# Binder changes at a mixed greasy and polar site on a hydrogenase maturation protease

This site poses a mixed chemical problem. Greasy side chains and aromatic rings lie beside an acidic residue, a histidine and exposed backbone, so a binder must bury hydrophobic surface without leaving polar groups unsatisfied. The target is a hydrogenase maturation protease from an Armatimonadota bacterium, and the binder is a 75-residue minibinder. Both the complexes and the verdicts on binding described here were computed, not measured.

Target sequence: MNRYPEANMTCPILVIGYGNTLRQDDGFGWWVAERLIEEPVDGVEVIACHQLTPELADPLSRCRIAVFVDARDGEPVGKLDWETVAATPSANASFTHSVGPAELCYIAQAVYGSAPAQAYLLTVKSVHFEHKEKPSPEVEKAVERATAMIRRFALRVAGGESPVSLPLEGDRLLDHHDV

Starting binder sequence: MIRLSRSGGSFELEYLVENPETGEFELRTFTIESLDDYMEAFFEVLEALERGEISRAEARALVEILFEIKRELER

Predicted starting complex, target first:
């Protein structure tokens, strides 16, 4: 019963951008979400927050596609990666008192009876997590690139294309002579 | 049955669970005074749903109450 997806139940795409804007590049996801809120995209709803919380399972239960946007520790700085998210329960969710994208999708299905048909995680790599409210130059450029990627993704989804075909553009940020 | 009571900055949440194999009912109680308590209660409700001890409708009602408690704790 609860595994039967309903096409176009509420919104086509929900973008959740999260991170601590007081910790430099950890704010990447929040800033991408901010850009999409400031210049809205048809078929995209956006939530900007500082961390993921269980309450987000409610809006996740009402979207067809979810895109989580976050920063990840590592190099090369500014590299973008796009990956799929599978709903899974956390083995120690109650003990760790934290939720991730996979757990949220699981909670949406378990509690609300519906979860996104596809969920994705878009990340930027960085090693710059100082007590600063501005991103590093590389990640600042990555915010604009990630925003553009999400806009193109939304247009292709509206045109009926498969969401799995979006490019992962992170490698090109390190190769400034790729032209 | 779901009951919520308040005393100062403390919340007491009570609800019935049912053993899916025997049909016996048990009263569960959570005292919630912090965000840590809230998270423990939230995941216990999720686990009760997974064990078949409460219905999805009951789990939804409980988590909505927990979301309100969290908002009160953050005021």
């Amino acid at each position: 019963m609860n595994r039967y997806p309903e096409a176009n139940m509420t919104c086509p795409i929900l973008v959740i951008g999260y991170g601590n804007t007081l910790r430099q590049d950890d704010g990447f996801g929040w800033w991408v979400a901010e850009r999409l809120i400031e210049e809205p995209v048809d078929g995209v709803e956006v939530i900007a927050c500082h961390q993921l919380t269980p309450e987000l399972a409610d809006p996740l239960s009402r979207c067809r596609i979810a895109v989580f946007v976050d920063a990840r520790d590592g190099e090369p700085v500014g590299k973008l990666d796009w990956e799929t998210v599978a709903a899974t329960p956390s083995a120690n969710a109650s003990f760790t008192h934290s939720v991730g994208p996979a757990e949220l999708c699981y909670i949406a299905q378990a509690v609300y009876g519906s979860a996104p048909a596809q969920a994705y995680l878009l990340t930027v790599k960085s090693v710059h997590f100082e007590h600063k409210e501005k991103p590093s130059p590389e990640v600042e450029k990555a915010v604009e690139r990630a925003t553009a990627m999400i806009r193109r993704f939304a247009l292709r989804v509206a045109g009926g294309e498969s969401p799995v075909s979006l490019p992962l553009e992170g490698d090109r940020l390190l190769d400034h002579h790729d032209v | 049955m779901i009951r919520l009571s308040r005393s100062g900055g403390s919340f007491e949440l009570e609800y019935l669970v049912e053993n899916p194999e025997t049909g016996e009912f048990e009263l569960r109680t959570f005292t919630i005074e912090s965000l840590d308590d809230y998270m423990e209660a939230f995941f216990e409700v999720l686990e009760a749903l997974e064990r078949g001890e409460i219905s999805r409708a009951e789990a939804r009602a409980l988590v909505e109450i927990l979301f309100e408690i969290k908002r009160e704790l953050e005021r």

On the target, the site comprised helix residues P54, E55, A93, S94, Y106, I107, Q109, A110, V111 and Y112, and loop residues Q51, H97, S98, V99 and G113. The binder met it with two helices. On helix 1, M39 and F42 packed against P54, F43 against A93, S94 and V99, L46 against Y106, and L49 against A110 and V111, while E50 hydrogen-bonded to Y106. On helix 2, R56 hydrogen-bonded to the backbone of A110, R60 lay against V111 and Y112, and F67 and K70 met P54 and E55, with K70 forming a salt bridge to E55.

## Step 1: Y38N + E40S + F42V + R56H

Three changes fell on binder helix 1 and one on helix 2. Y38 had only grazed target residues P54 and E55, E40 had packed on H97, and F42 on P54 and I107. R56 had held the backbone of A110 and touched V111 and G113. The combination was a far poorer predicted binder, and the starting design was kept. No reliable docked arrangement emerged, so new contacts could not be read. The smaller V42 probably offered less hydrophobic surface to P54 and I107, but the four effects cannot be separated.

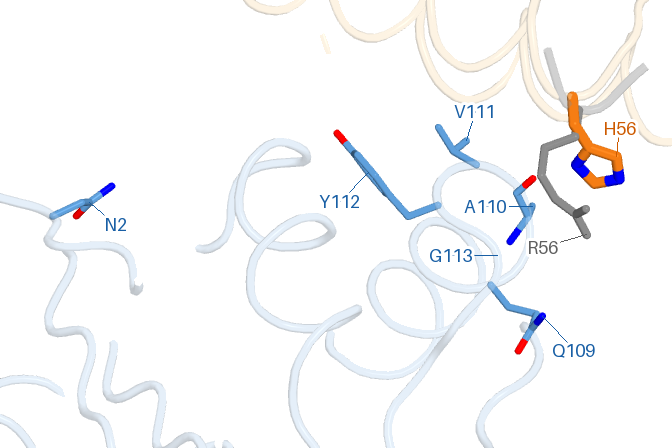
Close-up of R56H, with the old side chain in gray, the new one in orange and target residues including Q109, A110, V111, Y112 and G113 in blue. In every panel, a dashed line is a polar contact in that particular model; a bond that most other predictions lack is treated as absent in the text.

## Step 2: L49V + E50Q

Both changes sat near the end of helix 1. L49 had packed on the target's A110 and V111; E50 had packed on Y106 and hydrogen-bonded to it. Predicted binding was reduced, so neither change was carried forward. V49 only grazed A110 and lost V111, while Q50 kept the hydrogen bond to Y106 but not the packing. The shorter valine probably filled less of the space beside A110 and V111.

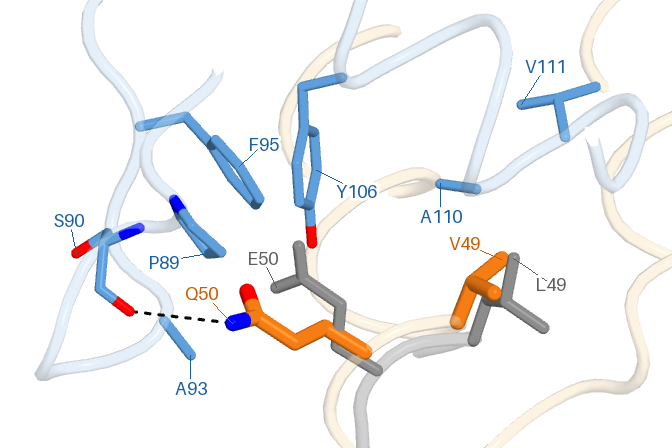
Close-up of L49V and E50Q near target residues Y106, A110 and V111.

## Step 3: F43W + L46E + E47W + R60K

In the best design so far, still the starting one, F43 packed on the target's A93, S94 and V99, and L46 on Y106. E47 made slight contact with S94, and R60 on helix 2 packed on V111 and Y112. Together, the changes were predicted to be severely damaging and were dropped. The model gave no dependable placement of the binder. L46E put a negative charge in place of a greasy contact, a likely contributor, though no single change was isolated.

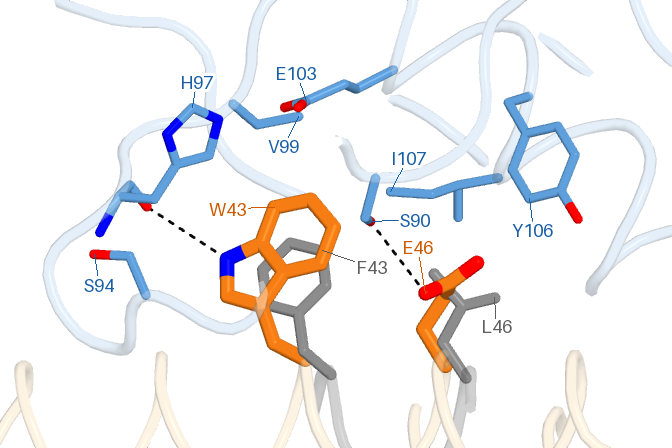
Close-up of F43W and L46E near target residues S94, V99, Y106 and I107.

## Step 4: E33S + I69A

E33 lay in a binder loop and I69 on helix 2, and neither had a steady contact with the target. The pair was a better predicted binder, and both changes were carried forward. S33 and A69 made no steady target contacts either. The interface therefore does not explain the gain, nor does the result show which change mattered.

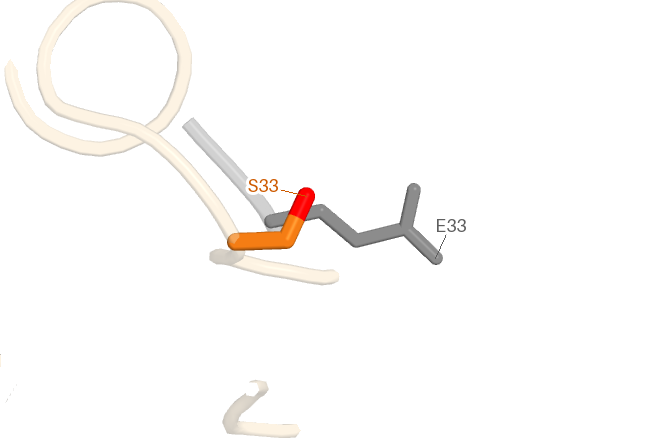
Close-up of E33S, with no target residue close enough to be drawn.

## Step 5: D36F + E50Y + R56Y + R60K

D36 packed on the target's H97, while E50 packed on Y106 and hydrogen-bonded to it. On helix 2, R56 bonded to the backbone of A110 and packed on V111 and G113; R60 now bonded to the backbone of Y112 as well as packing on that residue. Predicted affinity was far lower with all four changes, and the best design so far stood. Its binding arrangement was no longer predicted with confidence. Three bulky aromatic rings had replaced charged side chains, which may have been hard to accommodate, but the contacts cannot assign blame.

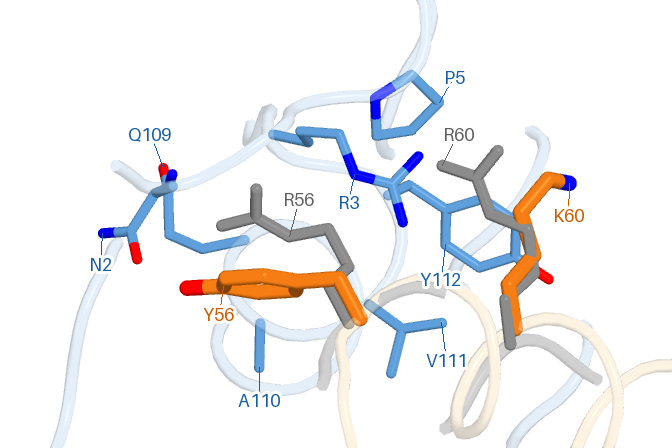
Close-up of R56Y and R60K near target residues A110, V111 and Y112.

## Step 6: M39L + R60K

M39 on helix 1 packed on the target's P54 and H97. R60 on helix 2 packed on Y112 and hydrogen-bonded to its backbone. This pair was predicted to strengthen binding, and both changes joined the best design so far. L39 kept both of the old contacts; K60 kept the packing on Y112 but lost the hydrogen bond. Elsewhere, Y38 gained packing on E55, F43 on P54, and E47 a hydrogen bond to S94, while K70 lost its packing on E55. Leucine probably suited this spot because it stayed hydrophobic and similar in size, though R60K came with it.

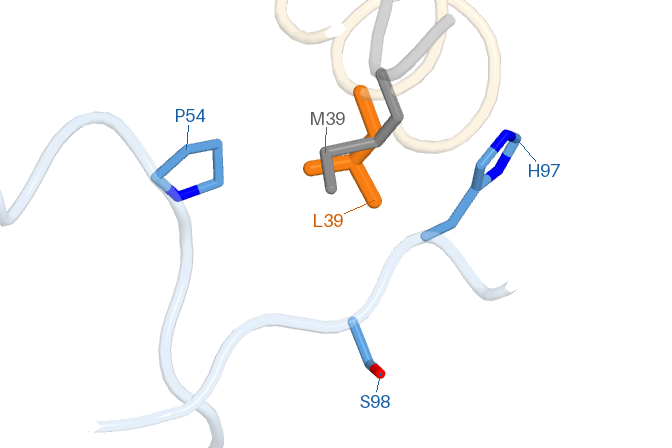
Close-up of M39L near target residues P54, H97 and S98.

## Step 7: Y38E + F42H

Both changes were on helix 1, facing the region around P54. Y38 packed on the target's E55 and hydrogen-bonded to it, while F42 packed on P54 and I107. The pair was predicted to weaken binding greatly and was not kept. Once more the predicted complex was too uncertain to give contacts. E38 would have brought a negative charge towards the acidic E55, a plausible source of repulsion, but F42H was changed at the same time.

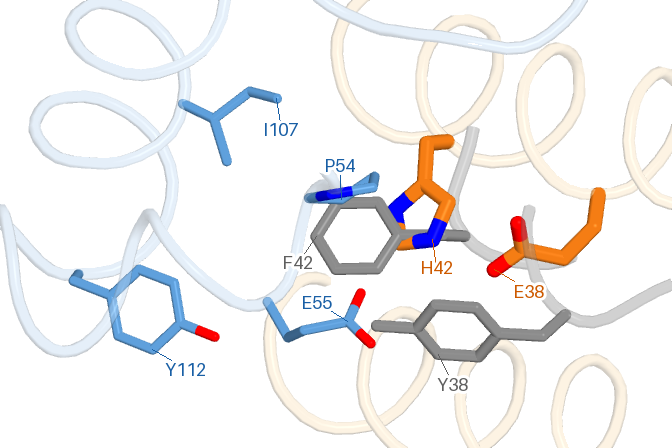
Close-up of Y38E and F42H near target residues P54, E55 and I107.

## Step 8: S10T + R56Q

S10, on a binder strand, had no steady target contact. R56 hydrogen-bonded to the backbone of the target's A110 and packed on V111 and G113. The pair was a poorer predicted binder, leaving the best design so far unchanged. Q56 retained the bond to A110 and the packing on V111, but lost G113. Elsewhere, Y38 lost its packing on E55 and F43 its contact with P54, while K70 regained E55. The shorter, uncharged glutamine may explain the lost G113 contact, but not necessarily the overall decline.

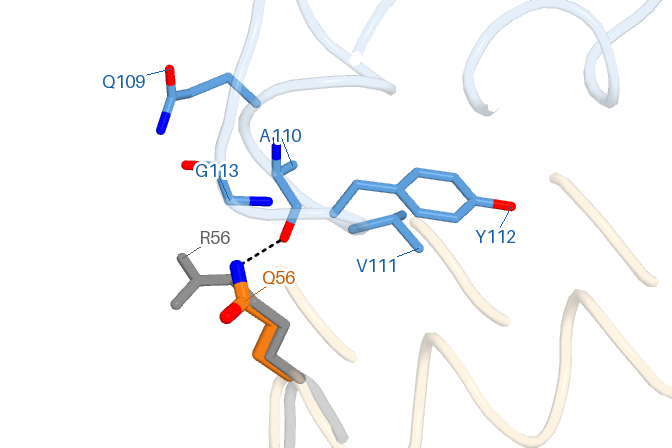
Close-up of R56Q near target residues Q109, A110, V111, Y112 and G113.

## Step 9: L39V + F42L

These helix 1 changes trimmed two hydrophobic side chains. L39 packed on the target's P54 and H97, and F42 on P54 and I107. Predicted binding was sharply reduced, and L39 and F42 were retained. V39 held only H97, L42 held only P54, and the binder shifted on the target. Y38 lost its contacts with E55 and F43 lost P54, despite new packing by K60 on V111 and F67 on P54. Less hydrophobic bulk is a likely cause, shared between the two positions.

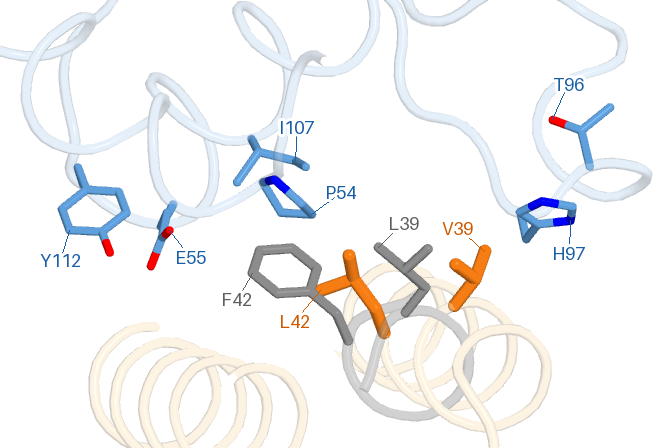
Close-up of L39V and F42L near target residues P54, H97 and I107.

## Step 10: R56Q + F67N

Both positions were on helix 2. R56 bonded to the backbone of the target's A110 and packed on V111 and G113, while F67 packed on E55. Predicted binding was essentially unchanged, so the pair was not carried forward. Q56 kept only the bond to A110. N67 stayed against E55 and added a hydrogen bond to Y112. Asparagine's polar side chain probably made that bond possible, and such gains may have offset the lost packing.

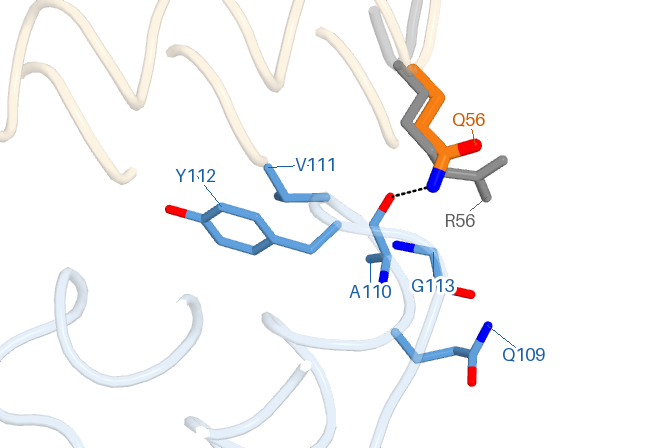
Close-up of R56Q near target residues A110, V111, Y112 and G113.

## Step 11: D36T + F43N + R56P + R71D

D36 grazed the target's H97, and F43 packed on P54, A93 and S94. R56 bonded to the backbone of A110 and packed on V111 and G113; R71 had no steady contact. This set was a much poorer predicted binder and was discarded. T36 and D71 made no steady contact, N43 moved to F95, and P56 only grazed A110 and V111. E47 also lost its bond to S94. Proline lacks a side chain able to hydrogen-bond, which fits the lost bond to A110, but the loss at F43 was just as visible.

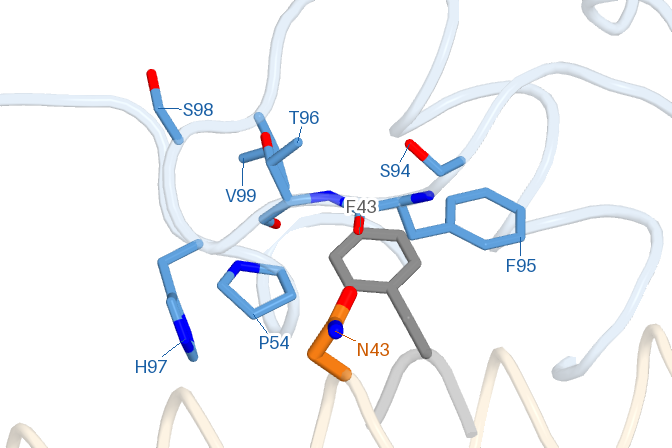
Close-up of F43N near target residues P54, S94, F95 and V99.

## Step 12: L39E + F43R + R56K + F67W

L39 packed on the target's P54 and H97, F43 on P54, A93 and S94, and F67 on E55. R56 again combined the bond to A110 with packing on V111 and G113. The four changes were predicted to be highly damaging, and none was kept. No trustworthy interface was available for comparison. Placing charges at two greasy contacts, through L39E and F43R, probably disfavored burial, although the other changes may have contributed.

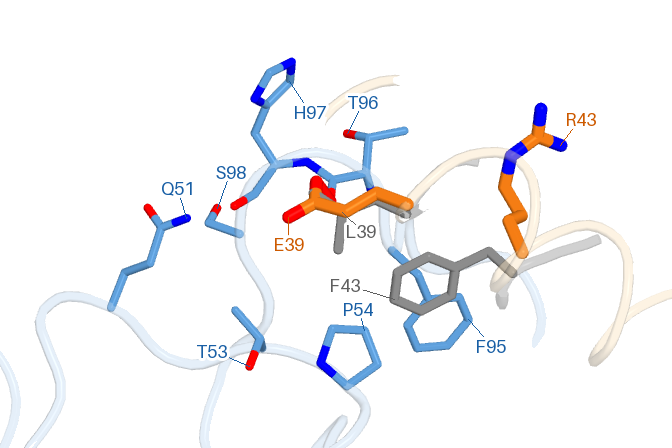
Close-up of L39E and F43R near target residues P54, F95 and H97.

## Step 13: R28I + F67N

R28, on a binder strand, had no steady target contact, while F67 on helix 2 packed on the target's E55. Predicted affinity was about the same, and the best design so far was left as it was. I28 remained away from the interface. N67 kept E55 and gained a hydrogen bond to Y112. K70 added packing on T53 and E55, and E64 no longer sat close to the like-charged D58 of the target. Y38 exchanged its side-chain contacts with E55 for a hydrogen bond to that residue's backbone. These mixed shifts fit a neutral result without proving its cause.

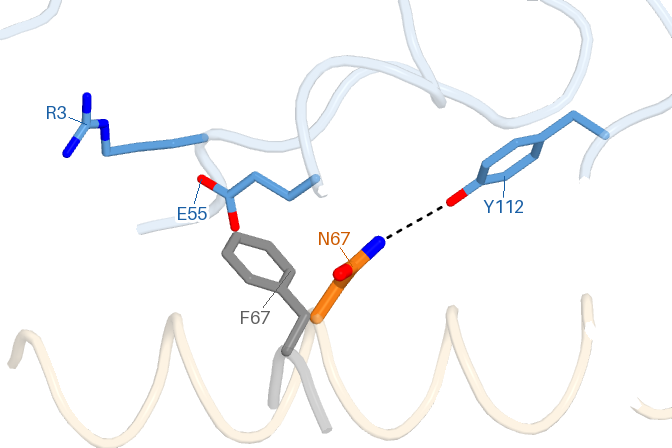
Close-up of F67N near target residues R3, E55 and Y112.

## Step 14: E47L + F67Y

E47 on helix 1 hydrogen-bonded to the target's S94, and F67 on helix 2 packed on E55. With both changes, the design was predicted to bind less well, so they were left out. L47 merely grazed A91, whereas Y67 still packed on E55. The binder shifted: L39 lost H97, and F43 traded P54 and S94 for F95. Leucine cannot replace glutamate's side-chain hydrogen bond, a likely part of the loss.

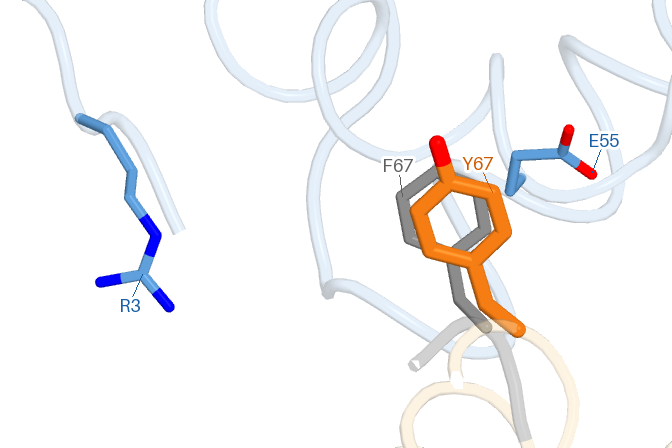
Close-up of F67Y near target residues R3 and E55.

## Step 15: F30H + R56Q + E64N + F67N

F30, on a binder strand, had no steady target contact. On helix 2, R56 bonded to the backbone of the target's A110 and packed on V111 and G113, E64 sat near the like-charged D58, and F67 packed on E55. The combination was predicted to be advantageous, and all four changes were carried forward. H30 still made no steady contact, and Q56 kept just the bond to A110. N64 and N67 each hydrogen-bonded to Y112, with N67 also packing on E55. Removing E64's negative charge near D58 probably helped, but R56Q + F67N alone had been neutral, so F30H, E64N or both could account for the difference.

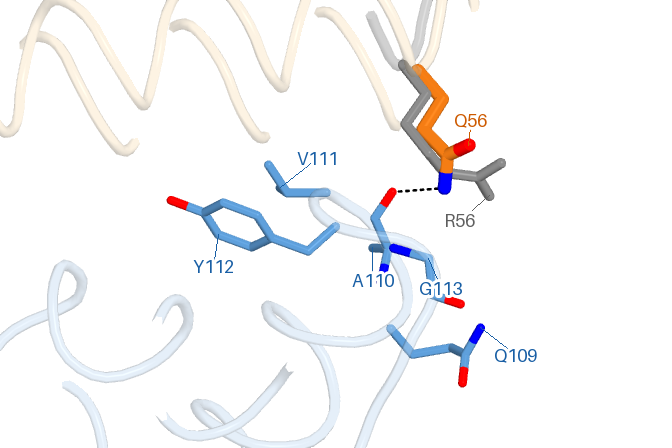
Close-up of R56Q near target residues Q109, A110, V111 and Y112.

## Step 16: L46M + E47L

On helix 1 of the updated best design, L46 packed on the target's I107 and E47 hydrogen-bonded to S94. Changing both was predicted to weaken binding, and the originals stayed. M46 touched more of the target, reaching Y106, I107 and V111, but L47 only grazed A91. F43 lost S94 and H97 while gaining F95, and E40 lost H97. The missing polar bond to S94 probably mattered more than the extra packing, though the changes were not tested apart.

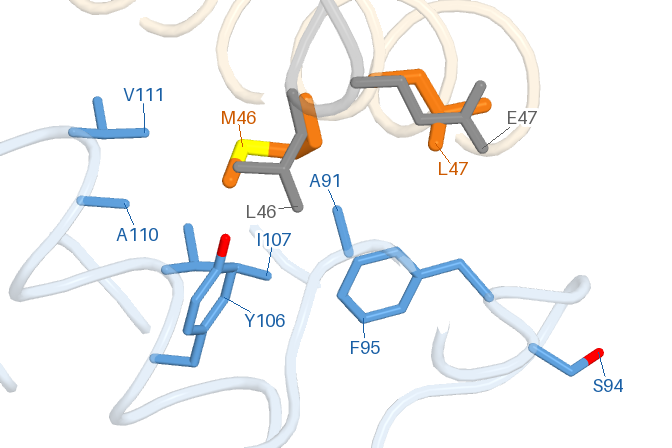
Close-up of L46M and E47L near target residues A91, S94, Y106 and I107.

## Step 17: A59M + N64V

A59 on helix 2 lightly touched the target's V111, and N64 hydrogen-bonded to Y112. The pair was a far poorer predicted binder and was rejected. M59 packed more fully on V111, but V64 had no steady contact. F43, on the other helix, lost A93, S94 and H97. Valine's side chain cannot hydrogen-bond, so the lost link to Y112 is a likely contributor; the bulkier M59 may be another.

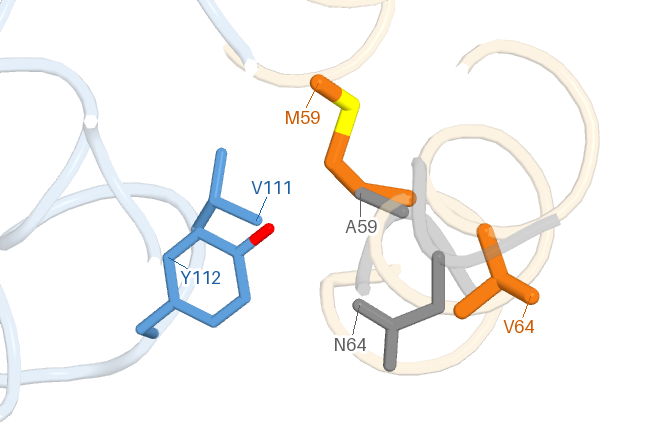
Close-up of A59M and N64V near target residues V111 and Y112.

## Step 18: F43N + A59G

F43 on helix 1 packed on the target's P54, A93, S94, H97 and V99, while A59 on helix 2 lightly touched V111. Predicted binding was reduced, and both original residues remained. N43 kept only S94; G59 still grazed V111. E40 lost H97 and L49 lost A110, although L46 gained Y106. The smaller, polar asparagine probably could not replace phenylalanine's broad hydrophobic contact.

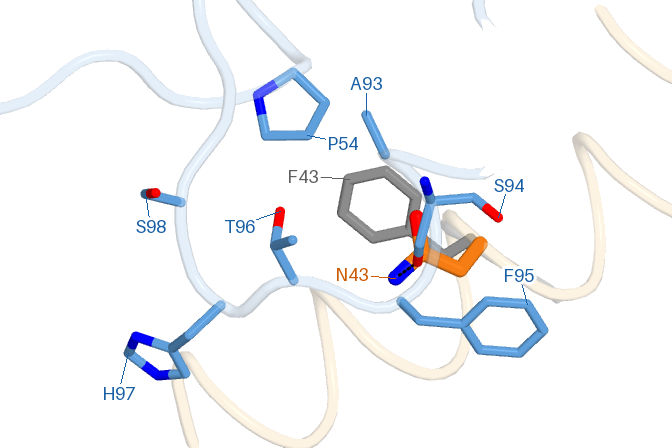
Close-up of F43N near target residues P54, A93, S94 and H97.

## The best design overall

The design from step 15 remained the best. It carried E33S, I69A, M39L, R60K, F30H, R56Q, E64N and F67N, and was a far better predicted binder than the starting design.

Final binder sequence: MIRLSRSGGSFELEYLVENPETGEFELRTHTISSLDDYLEAFFEVLEALERGEISQAEAKALVNILNEAKRELER

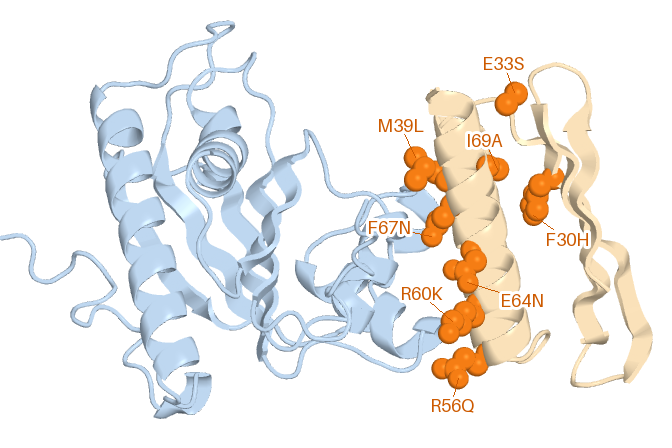
The whole final complex, with the target in pale blue, the binder in pale orange and the side chains that differ from the start as orange spheres.

## What this target wants from a binder

The predictions favor a hydrophobic ridge on helix 1. L39 and F42 cover the target's P54 together with H97 or I107, F43 spans P54 to V99, and L46 and L49 continue towards I107, A110 and V111. Leucine served well at 39, while valine and glutamate appeared only in losing combinations. Every replacement tried at F42 or F43 also came in a losing set, so keeping phenylalanine at both is the safer choice.

Polar partners should punctuate that ridge. The predictions favor glutamate at 47 for S94 and at 50 for Y106; at 47, leucine lost the bond in both sets that included it. Near the acidic E55, another acid at 38 is best avoided, while K70 supplies a fitting positive charge.

Helix 2 appears to want modest polar side chains. Glutamine at 56 can keep the bond to A110's backbone, but its results ranged from worse to better depending on its companions, so it is tolerated rather than proven helpful. Asparagine at 67 was neutral or better in company and repeatedly reached Y112. Asparagine at 64 also reached Y112 and avoids a negative charge near D58, whereas valine there lost the contact. Small A59 is worth keeping, since both replacements fell in losing pairs.

Finally, changes away from the interface deserve attention: E33S + I69A improved the prediction without touching the target. Because most changes came in groups, these preferences are best treated as guides for testing one position at a time.